Side-chain variants of an antibody Fv against an archaeal flagella cluster protein

The target was the flagella cluster protein from Archaea, possibly a single domain of it: MTGFDLRGERHRLKQLTDDGDAKLFENRAGVPCPVCGERFARLFVAERESVSFPENDGSRFCLLRDGASVHLFRH

Starting Fv, with heavy and light chains each numbered sequentially: VH: QVQLVQSGAEVKKPGASVKVSCKASGYTFTDHVINWMRQAPGQGLEWMGWIRPKNGRTTYADKFQGRVTFTLDTSISTAYMELSRLRSDDTAVYYCARRIMDIPFAGFDKWGQGTLVTVSS VL: DVVMTQSPLSLPVTLGQPASISCRSSQSLVDLFGANLLHWYLQKPGQSPQLLIYLASRRYWGVPDRFSGSGSGTDFTLKISRVEAEDVGVYYCMQTMYMPRTFGQGTKLEIK

Predicted starting complex, target first:
Amino acid sequence: MTGFDLRGERHRLKQLTDDGDAKLFENRAGVPCPVCGERFARLFVAERESVSFPENDGSRFCLLRDGASVHLFRH
Amino acid sequence: QVQLVQSGAEVKKPGASVKVSCKASGYTFTDHVINWMRQAPGQGLEWMGWIRPKNGRTTYADKFQGRVTFTLDTSISTAYMELSRLRSDDTAVYYCARRIMDIPFAGFDKWGQGTLVTVSS
Amino acid sequence: DVVMTQSPLSLPVTLGQPASISCRSSQSLVDLFGANLLHWYLQKPGQSPQLLIYLASRRYWGVPDRFSGSGSGTDFTLKISRVEAEDVGVYYCMQTMYMPRTFGQGTKLEIK
């Protein structure tokens, strides 16, 4: 399993917002992406079956499904 | 019809507590996070926090931490806000609102009608 | 906390004329995909707030197309192309990029 330990990495990530069913973090310390091994800028975590992003600026991202959560690493 | 119907106006003395209800209808209650706001007479809006009906998790704005409690009764699709140790500057209209489904961090699309709480000696 | 600053705070407008309301945030409101987490509400006299615009520029269902939102980062604008009598009330911007959620002070639009 390539799981991501958010609880263990919290001191290296800045939580920007928490909406109850979704959170957004900034990668302050260069934590490597668990999918590709490269650094990522932002981490989005959701506890939903579906999520809509009406805007996309074209930067690449990696997706990791972790149980009931979806982790999206925006590079 | 999506509705959030709040309990009626309250008059309280300083030091008392108040509990405002917010009954949801017309949608799946557990699908939307419920936010609470207040608005003092003639003033702007102030966010107090939210509660997630799916699991009961809460967040409170620091200003209200220790005095406010959000609770649920999911069997009747109702959220509650209780504010304790009331002061005269807690006089305001209190609102519940739901967040837009499926768009993260979006605004609040449905609001209750508001509950006036008056705190006077 | 992120400070949301609206201008003007009072906006008298002649019926049928355009109106423009500014909202500035103390920090950037851009999310991971480039969306701006800034929303506009109208509170008509005696009513609860109603959502007009979400994500800076998207009209909520049922909102007339004379309302439009624009801006990015820290500077945002709500425009009404032709003010009608039903547009009277207080307009608020709100940000959801940071905790706690914060509102602007409000802009009172009234017909002169």
């Amino acid at each position: 399993m390539t799981g991501f330990d958010l609880r263990g990495e919290r001191h290296r990530l800045k939580q920007l917002t928490d909406d109850g069913d979704a959170k957004l973090f900034e990668n302050r310390a260069g934590v490597p992406c668990p999918v590709c091994g490269e650094r990522f800028a932002r981490l989005f975590v959701a506890e939903r079956e579906s999520v809509s992003f009406p805007e996309n600026d074209g930067s690449r991202f990696c997706l990791l499904r972790d149980g009931a959560s979806v982790h999206l690493f925006r590079h | 019809q999506v509705q959030l119907v709040q309990s009626g106006a309250e008059v309280k003395k300083p030091g008392a507590s108040v509990k405002v209800s917010c009954k949801a209808s017309g949608y799946t209650f557990t699908d939307h996070v419920i936010n609470w706001m207040r608005q003092a007479p003639g003033q702007g809006l102030e966010w107090m926090g939210w509660i997630r009906p799916k699991n009961g998790r809460t967040t409170y704005a620091d200003k209200f931490q220790g005095r406010v409690t959000f609770t649920l009764d999911t069997s009747i699709s109702t959220a509650y806000m209780e504010l304790s140790r009331l002061r005269s500057d807690d006089t305001a209209v209190y609102y519940c609102a739901r967040r837009i489904m499926d768009i993260p961090f979006a605004g609040f699309d449905k609001w209750g009608q508001g509950t006036l709480v008056t705190v006077s000696s | 906390d992120v400070v949301m600053t609206q201008s003007p705070l009072s906006l008298p407008v002649t019926l049928g004329q355009p109106a423009s309301i500014s909202c500035r945030s103390s920090q950037s409101l851009v999310d991971l995909f480039g969306a701006n987490l800034l929303h506009w509400y109208l509170q008509k006299p005696g009513q609860s707030p109603q959502l007009l615009i979400y994500l800076a520029s998207r009209r909520y269902w049922g909102v007339p197309d004379r309302f439009s939102g624009s801006g990015s980062g820290t500077d945002f604008t709500l425009k009404i192309s032709r003010v009608e009598a039903e547009d009277v009330g207080v307009y608020y911007c709100m940000q959801t990029m940071y905790m706690p959620r914060t509102f602007g002070q409000g802009t009172k639009l009234e017909i002169k």

All structures and outcomes below came from prediction, and none was measured.

Round 1. Heavy R52K was paired with heavy M101R. Heavy Arg52 lay against target Gly20 and Asp21 and bonded to Glu47, while heavy Met101 grazed target Arg48. Predicted affinity was essentially unchanged, and the starting design remained the incumbent. The lysine bonded to the target's Gly20 backbone and Asp21, perhaps compensating for Glu47, while the new arginine sat beside the like-charged Arg48.

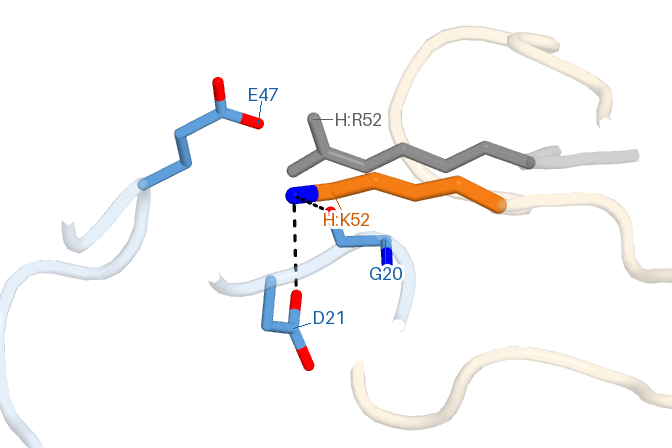
Heavy R52K near target Gly20, Asp21 and Glu47, with the old side chain gray, the new one orange and target residues blue. These views use one predicted model apiece and draw its polar contacts as dashes; the text follows the consensus of the predictions, so the two can differ.

Round 2. Light Y98T replaced a tyrosine that only brushed target Leu16 and Thr17. The variant underperformed in silico and could not be placed reliably on the target. Such sparse contacts did not explain the loss, although the ring may have supported its own loop.

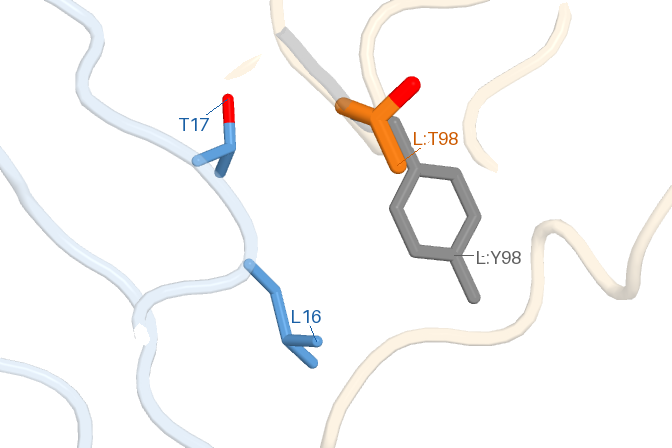
Light Y98T beside target Leu16 and Thr17.

Round 3. Light G34F and light T96N altered a glycine at the edge of target Glu55 and Asp57 and a threonine whose backbone bonded to target Thr17. The pair came out behind in the prediction, with no dependable pose. A phenyl ring may have crowded the glycine's site, but neither edit was tested alone.

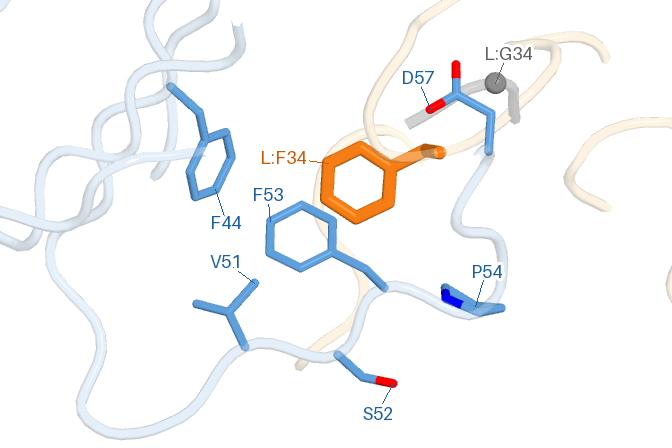
Light G34F overlaid on the incumbent's pose, near target Phe53, Pro54 and Asp57.

Round 4. Heavy R99K changed an arginine that formed salt bridges with target Asp19 and Asp21, close to the positive Arg48. The modelled interface held level, and the edit was not kept. Lysine retained the Asp19 bridge while heavy Arg52 took up Asp21, suggesting that either cation could serve this acidic loop.

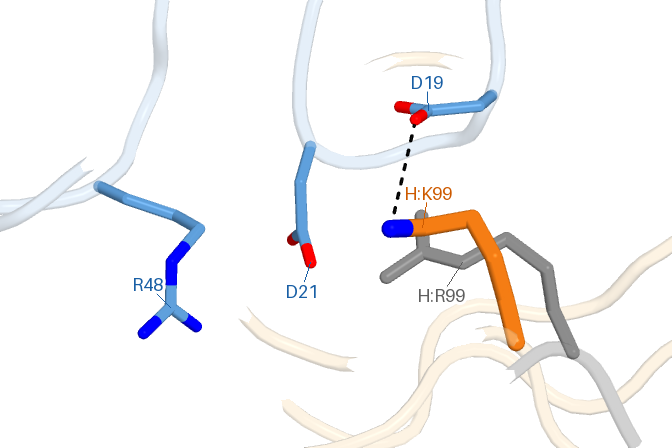
Heavy R99K with target Asp19, Asp21 and Arg48.

Round 5. Heavy D102N accompanied light L32I. The aspartate bonded to target Arg48, Ser50 and Ser52, and the leucine rested among target Leu24, Arg42, Phe44 and Arg74. Predicted affinity fell. No trustworthy pose emerged, and either the lost charge or the shifted side-chain branch could have been responsible.

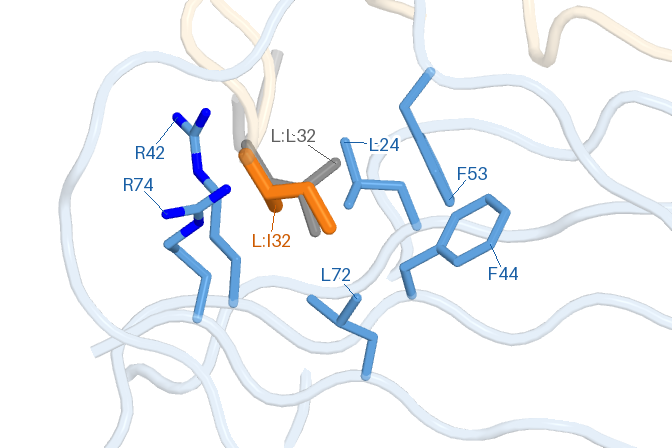
Light L32I among target Leu24, Arg42, Phe44 and Arg74.

Round 6. Heavy F105E and light F33Y changed two aromatic residues. Heavy Phe105 contacted target Thr17, Asp19, Ala22, Lys23, Leu24 and Phe44, while light Phe33 met target Phe53, Asn56, Phe61, Leu72 and Arg74. The modelled interface deteriorated sharply, leaving the pose uncertain. Burying a carboxylate in a largely nonpolar site near Asp19 was a plausible cause, though the added hydroxyl may also have mattered.

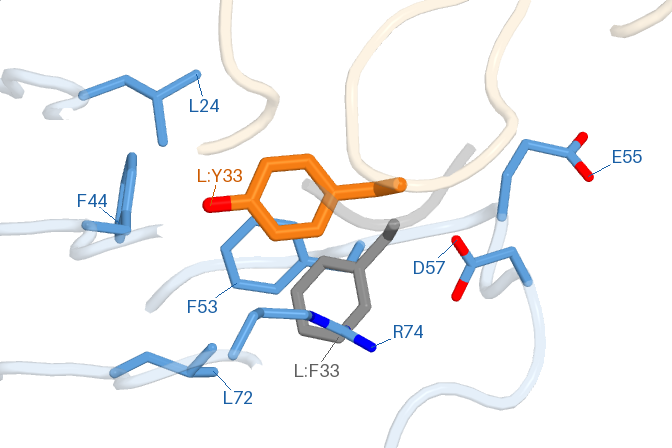
Light F33Y near target Phe53, Asp57, Leu72 and Arg74.

Round 7. Heavy A106L enlarged a CDR-H3 residue that scarcely reached target Asp19. The variant outperformed the incumbent in silico and replaced it. Leucine made little contact either. Elsewhere, heavy Arg57 gained a salt bridge to target Glu47 and light Leu32 reached target Phe53, while heavy Asp102 lost its bridge to target Arg48. Any benefit was probably indirect, perhaps through loop packing.

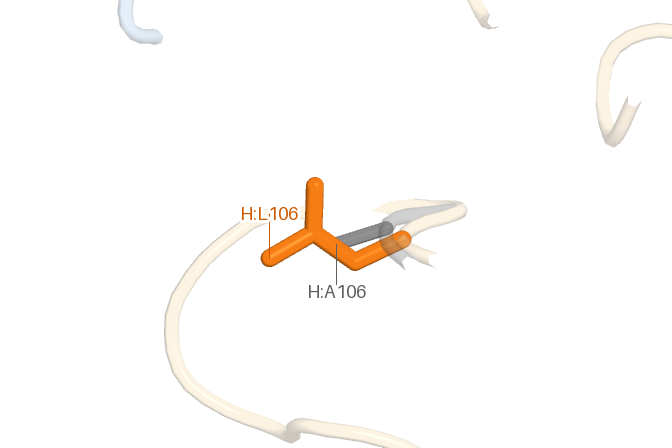
Heavy A106L, with no target residue near enough to be drawn.

Round 8. Light A35N put an amide where alanine had leaned on target Glu55. Predicted affinity fell. Asparagine added contact with target Pro54 and a hydrogen bond to the Glu55 backbone, but light Leu32 lost target Phe53 and light Phe33 lost target Phe61. The polar gains apparently did not repay the lost hydrophobic packing.

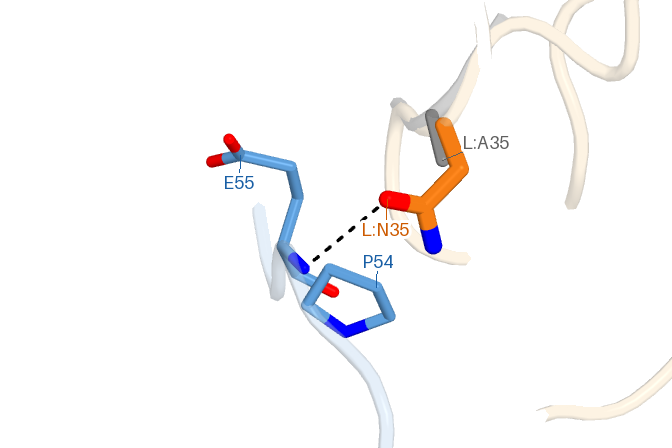
Light A35N beside target Pro54 and Glu55.

Round 9. Heavy W50H was combined with light M97W. Heavy Trp50 covered target Asp18 through Gly20 and bonded to the Asp18 backbone, while light Met97 touched target Leu24. The prediction put this variant behind. Histidine reached only Asp19, whereas the new tryptophan kept Leu24 and made a backbone hydrogen bond to target Thr17. Reduced coverage of the acidic loop seemed the likelier cost, though it was not isolated.

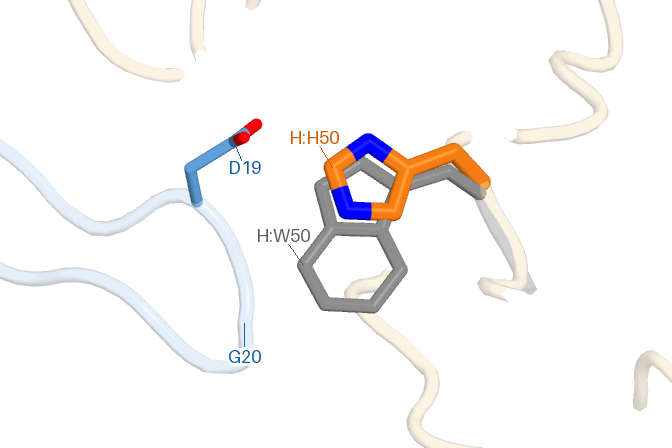
Heavy W50H near target Asp19 and Gly20, with the old binder overlaid on the new pose.

Round 10. Heavy I103V shortened a side chain resting on target Pro54, and light L32I reshaped one now touching target Leu24, Phe53 and Arg74. The pair underperformed badly in silico and gave no reliable pose. Both sites may depend on exact shape, since both edits preserved hydrophobicity. Light L32I had also featured in round 5, but its own share remained unknown.

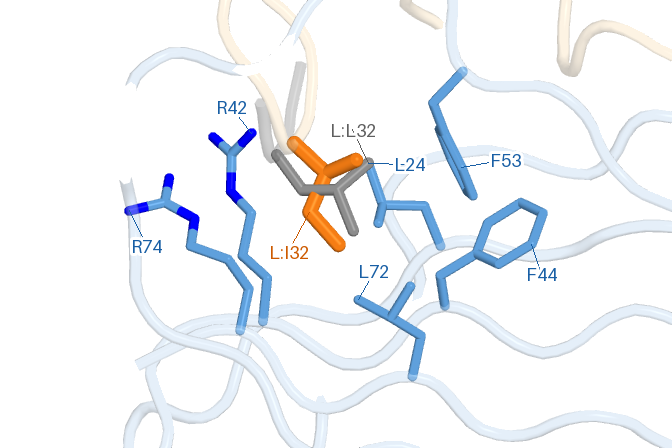
Light L32I with target Leu24, Phe53 and Arg74.

Round 11. Heavy F105D replaced the ring seated between the target's Asp19 loop and Phe44, while light R58Q replaced an arginine bonded to target Pro54 and Glu55. Predicted affinity fell steeply, and the complex could not be modelled with confidence. As in round 6, an acid probably suited the ring's site poorly, although removing the Glu55 salt bridge could have contributed.

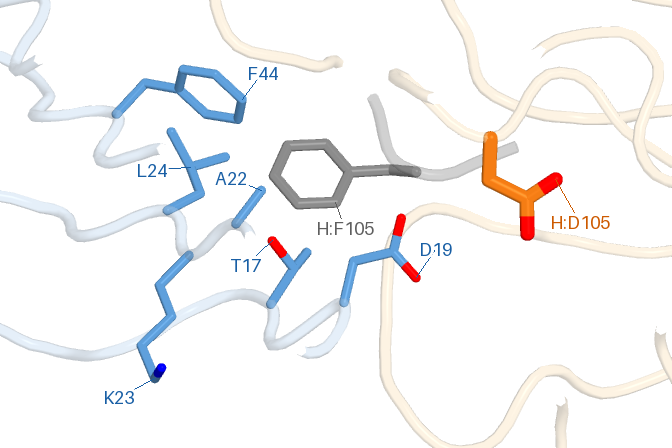
Heavy F105D among target Thr17, Asp19, Ala22, Leu24 and Phe44.

Round 12. Heavy R99G and light L55K changed the arginine bridging target Asp19 and Asp21 and a leucine lying against target Pro54. The variant came out far behind in the prediction, without a credible pose. Glycine may have left the acids short of a partner or loosened CDR-H3, and lysine may have been a poor match for the nonpolar proline.

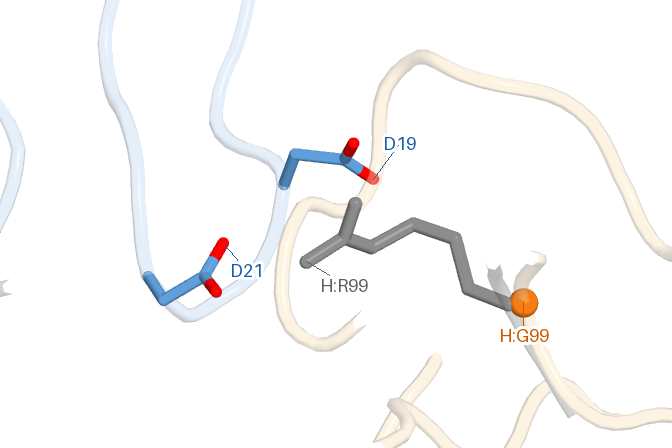
Heavy R99G overlaid on the incumbent's pose, near target Asp19 and Asp21.

Round 13. Light F33H came with light M97F. The phenylalanine touched target Phe53, Phe61, Leu72 and Arg74, and the methionine touched target Leu24. The modelled interface deteriorated. Histidine hydrogen-bonded to Arg74 but lost Phe61, while light Phe97 kept Leu24. Heavy Pro104 and light Leu32 also parted from target Phe53, again suggesting that polar bonds were a poor exchange for packing here.

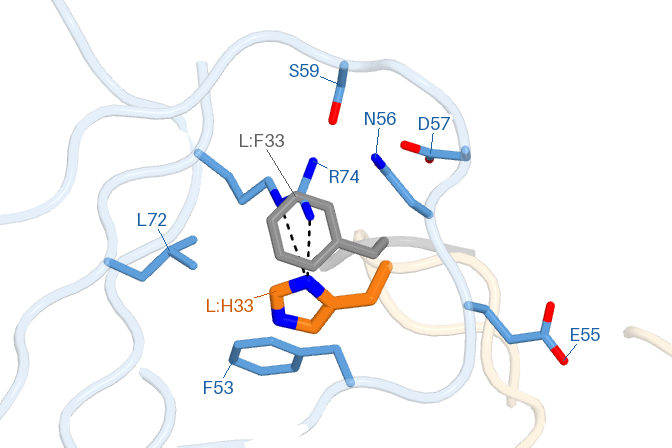
Light F33H near target Phe53, Asn56, Asp57, Leu72 and Arg74.

Round 14. Heavy R52N and heavy R99K replaced two arginines, the first engaging target Gly20, Asp21 and Glu47, the second target Asp19 and Asp21. Predicted affinity rose, and both edits joined the incumbent. Asparagine kept the hydrogen bond to the Gly20 backbone, and lysine kept the Asp19 bridge. Heavy Arg57 switched from target Glu47 to Asp18, and light Thr96 regained its bond to target Thr17. Heavy R99K had been neutral in an earlier background, so the gain may have come from the asparagine or the combination.

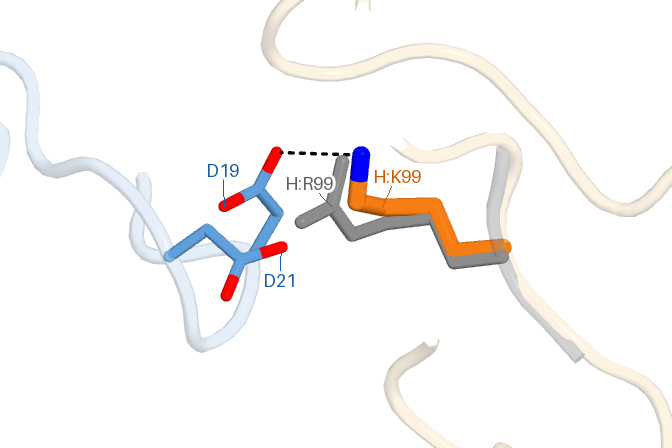
Heavy R99K beside target Asp19 and Asp21.

Round 15. Heavy N52P exchanged the asparagine bonded to the target's Gly20 backbone for proline. This variant underperformed in silico. Proline touched Gly20 but could not donate a hydrogen bond, and heavy Trp50 and Arg57 lost their bonds to target Asp18. The missing donor, or a disturbed CDR-H2, could account for the result.

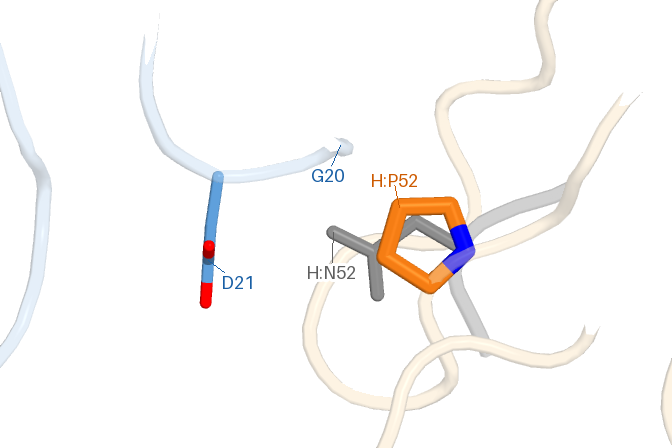
Heavy N52P near target Gly20 and Asp21.

Round 16. Heavy N52R was paired with light R101W. The asparagine bonded to target Gly20, and light Arg101 to target Thr17. The modelled interface improved, and the variant became the incumbent. Heavy Arg52 kept the Gly20 bond and added a salt bridge to target Asp21, while tryptophan preserved the Thr17 bond and settled against target Asp19. Each edit added a contact without giving one up, so either could have helped.

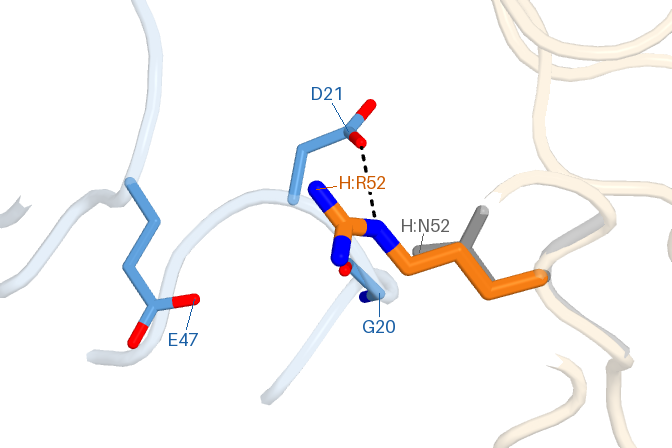
Heavy N52R with target Gly20, Asp21 and Glu47.

Round 17. Heavy R52L substituted leucine for the arginine bonded to target Gly20 and Asp21. It came out behind in the prediction. Leucine merely skimmed both residues, which, like the proline result, suggested that this position needed a hydrogen-bond donor.

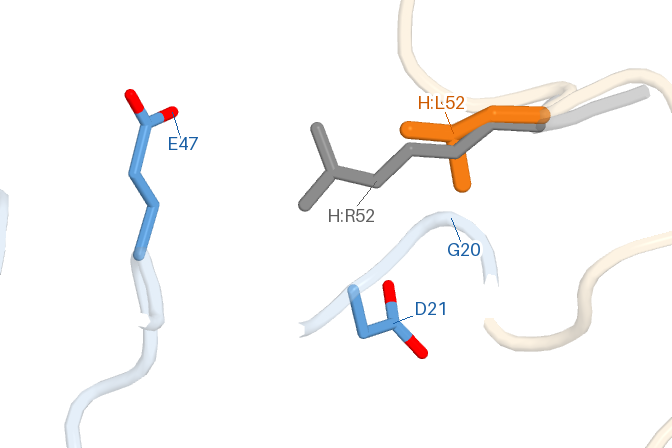
Heavy R52L near target Gly20, Asp21 and Glu47.

The best design overall was that of round 16, which differed from the start by heavy R99K, heavy A106L and light R101W. It far outperformed the starting design in silico, and its interface was predicted with moderate confidence.

Its sequence was: VH: QVQLVQSGAEVKKPGASVKVSCKASGYTFTDHVINWMRQAPGQGLEWMGWIRPKNGRTTYADKFQGRVTFTLDTSISTAYMELSRLRSDDTAVYYCARKIMDIPFLGFDKWGQGTLVTVSS VL: DVVMTQSPLSLPVTLGQPASISCRSSQSLVDLFGANLLHWYLQKPGQSPQLLIYLASRRYWGVPDRFSGSGSGTDFTLKISRVEAEDVGVYYCMQTMYMPWTFGQGTKLEIK

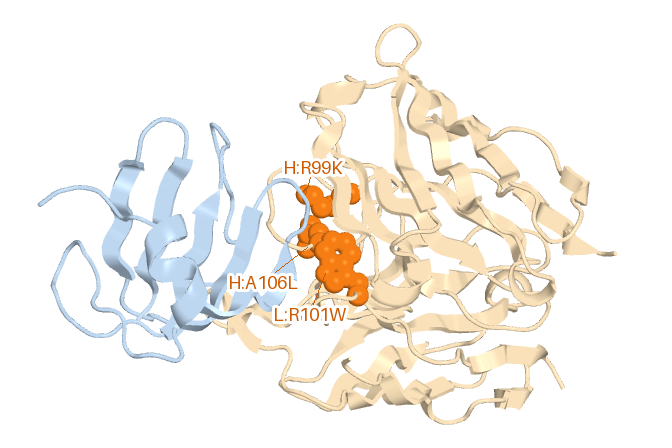
The whole final complex, with the target pale blue, the binder pale orange and side chains that differ from the start as orange spheres.

The predictions favored a binder that met the target's acidic loop, Asp18 to Asp21, with hydrogen-bond donors, positive charge and broad rings. This meant lysine or arginine at heavy 99, a donor such as arginine, lysine or asparagine at heavy 52, and tryptophan at heavy 50. The best design also placed tryptophan at light 101 against target Thr17 and Asp19, and leucine at heavy 106 helped with almost no direct contact.

On the target's nonpolar surface, the predictions favored closely fitted hydrophobic side chains. Heavy Phe105, heavy Pro104, light Leu32 and light Phe33 together covered target Leu24, Phe44, Phe53, Phe61 and Leu72. Heavy Ile103 and light Leu55 lay against target Pro54, with light Arg58 pairing with the adjacent Glu55.

Single edits argued against proline or leucine at heavy 52, threonine at light 98 and asparagine at light 35. Paired edits argued, less directly, against acids at heavy 105, glycine at heavy 99, reshaped aliphatic side chains at light 32 and heavy 103, and extra polar bonds gained at the expense of hydrophobic packing.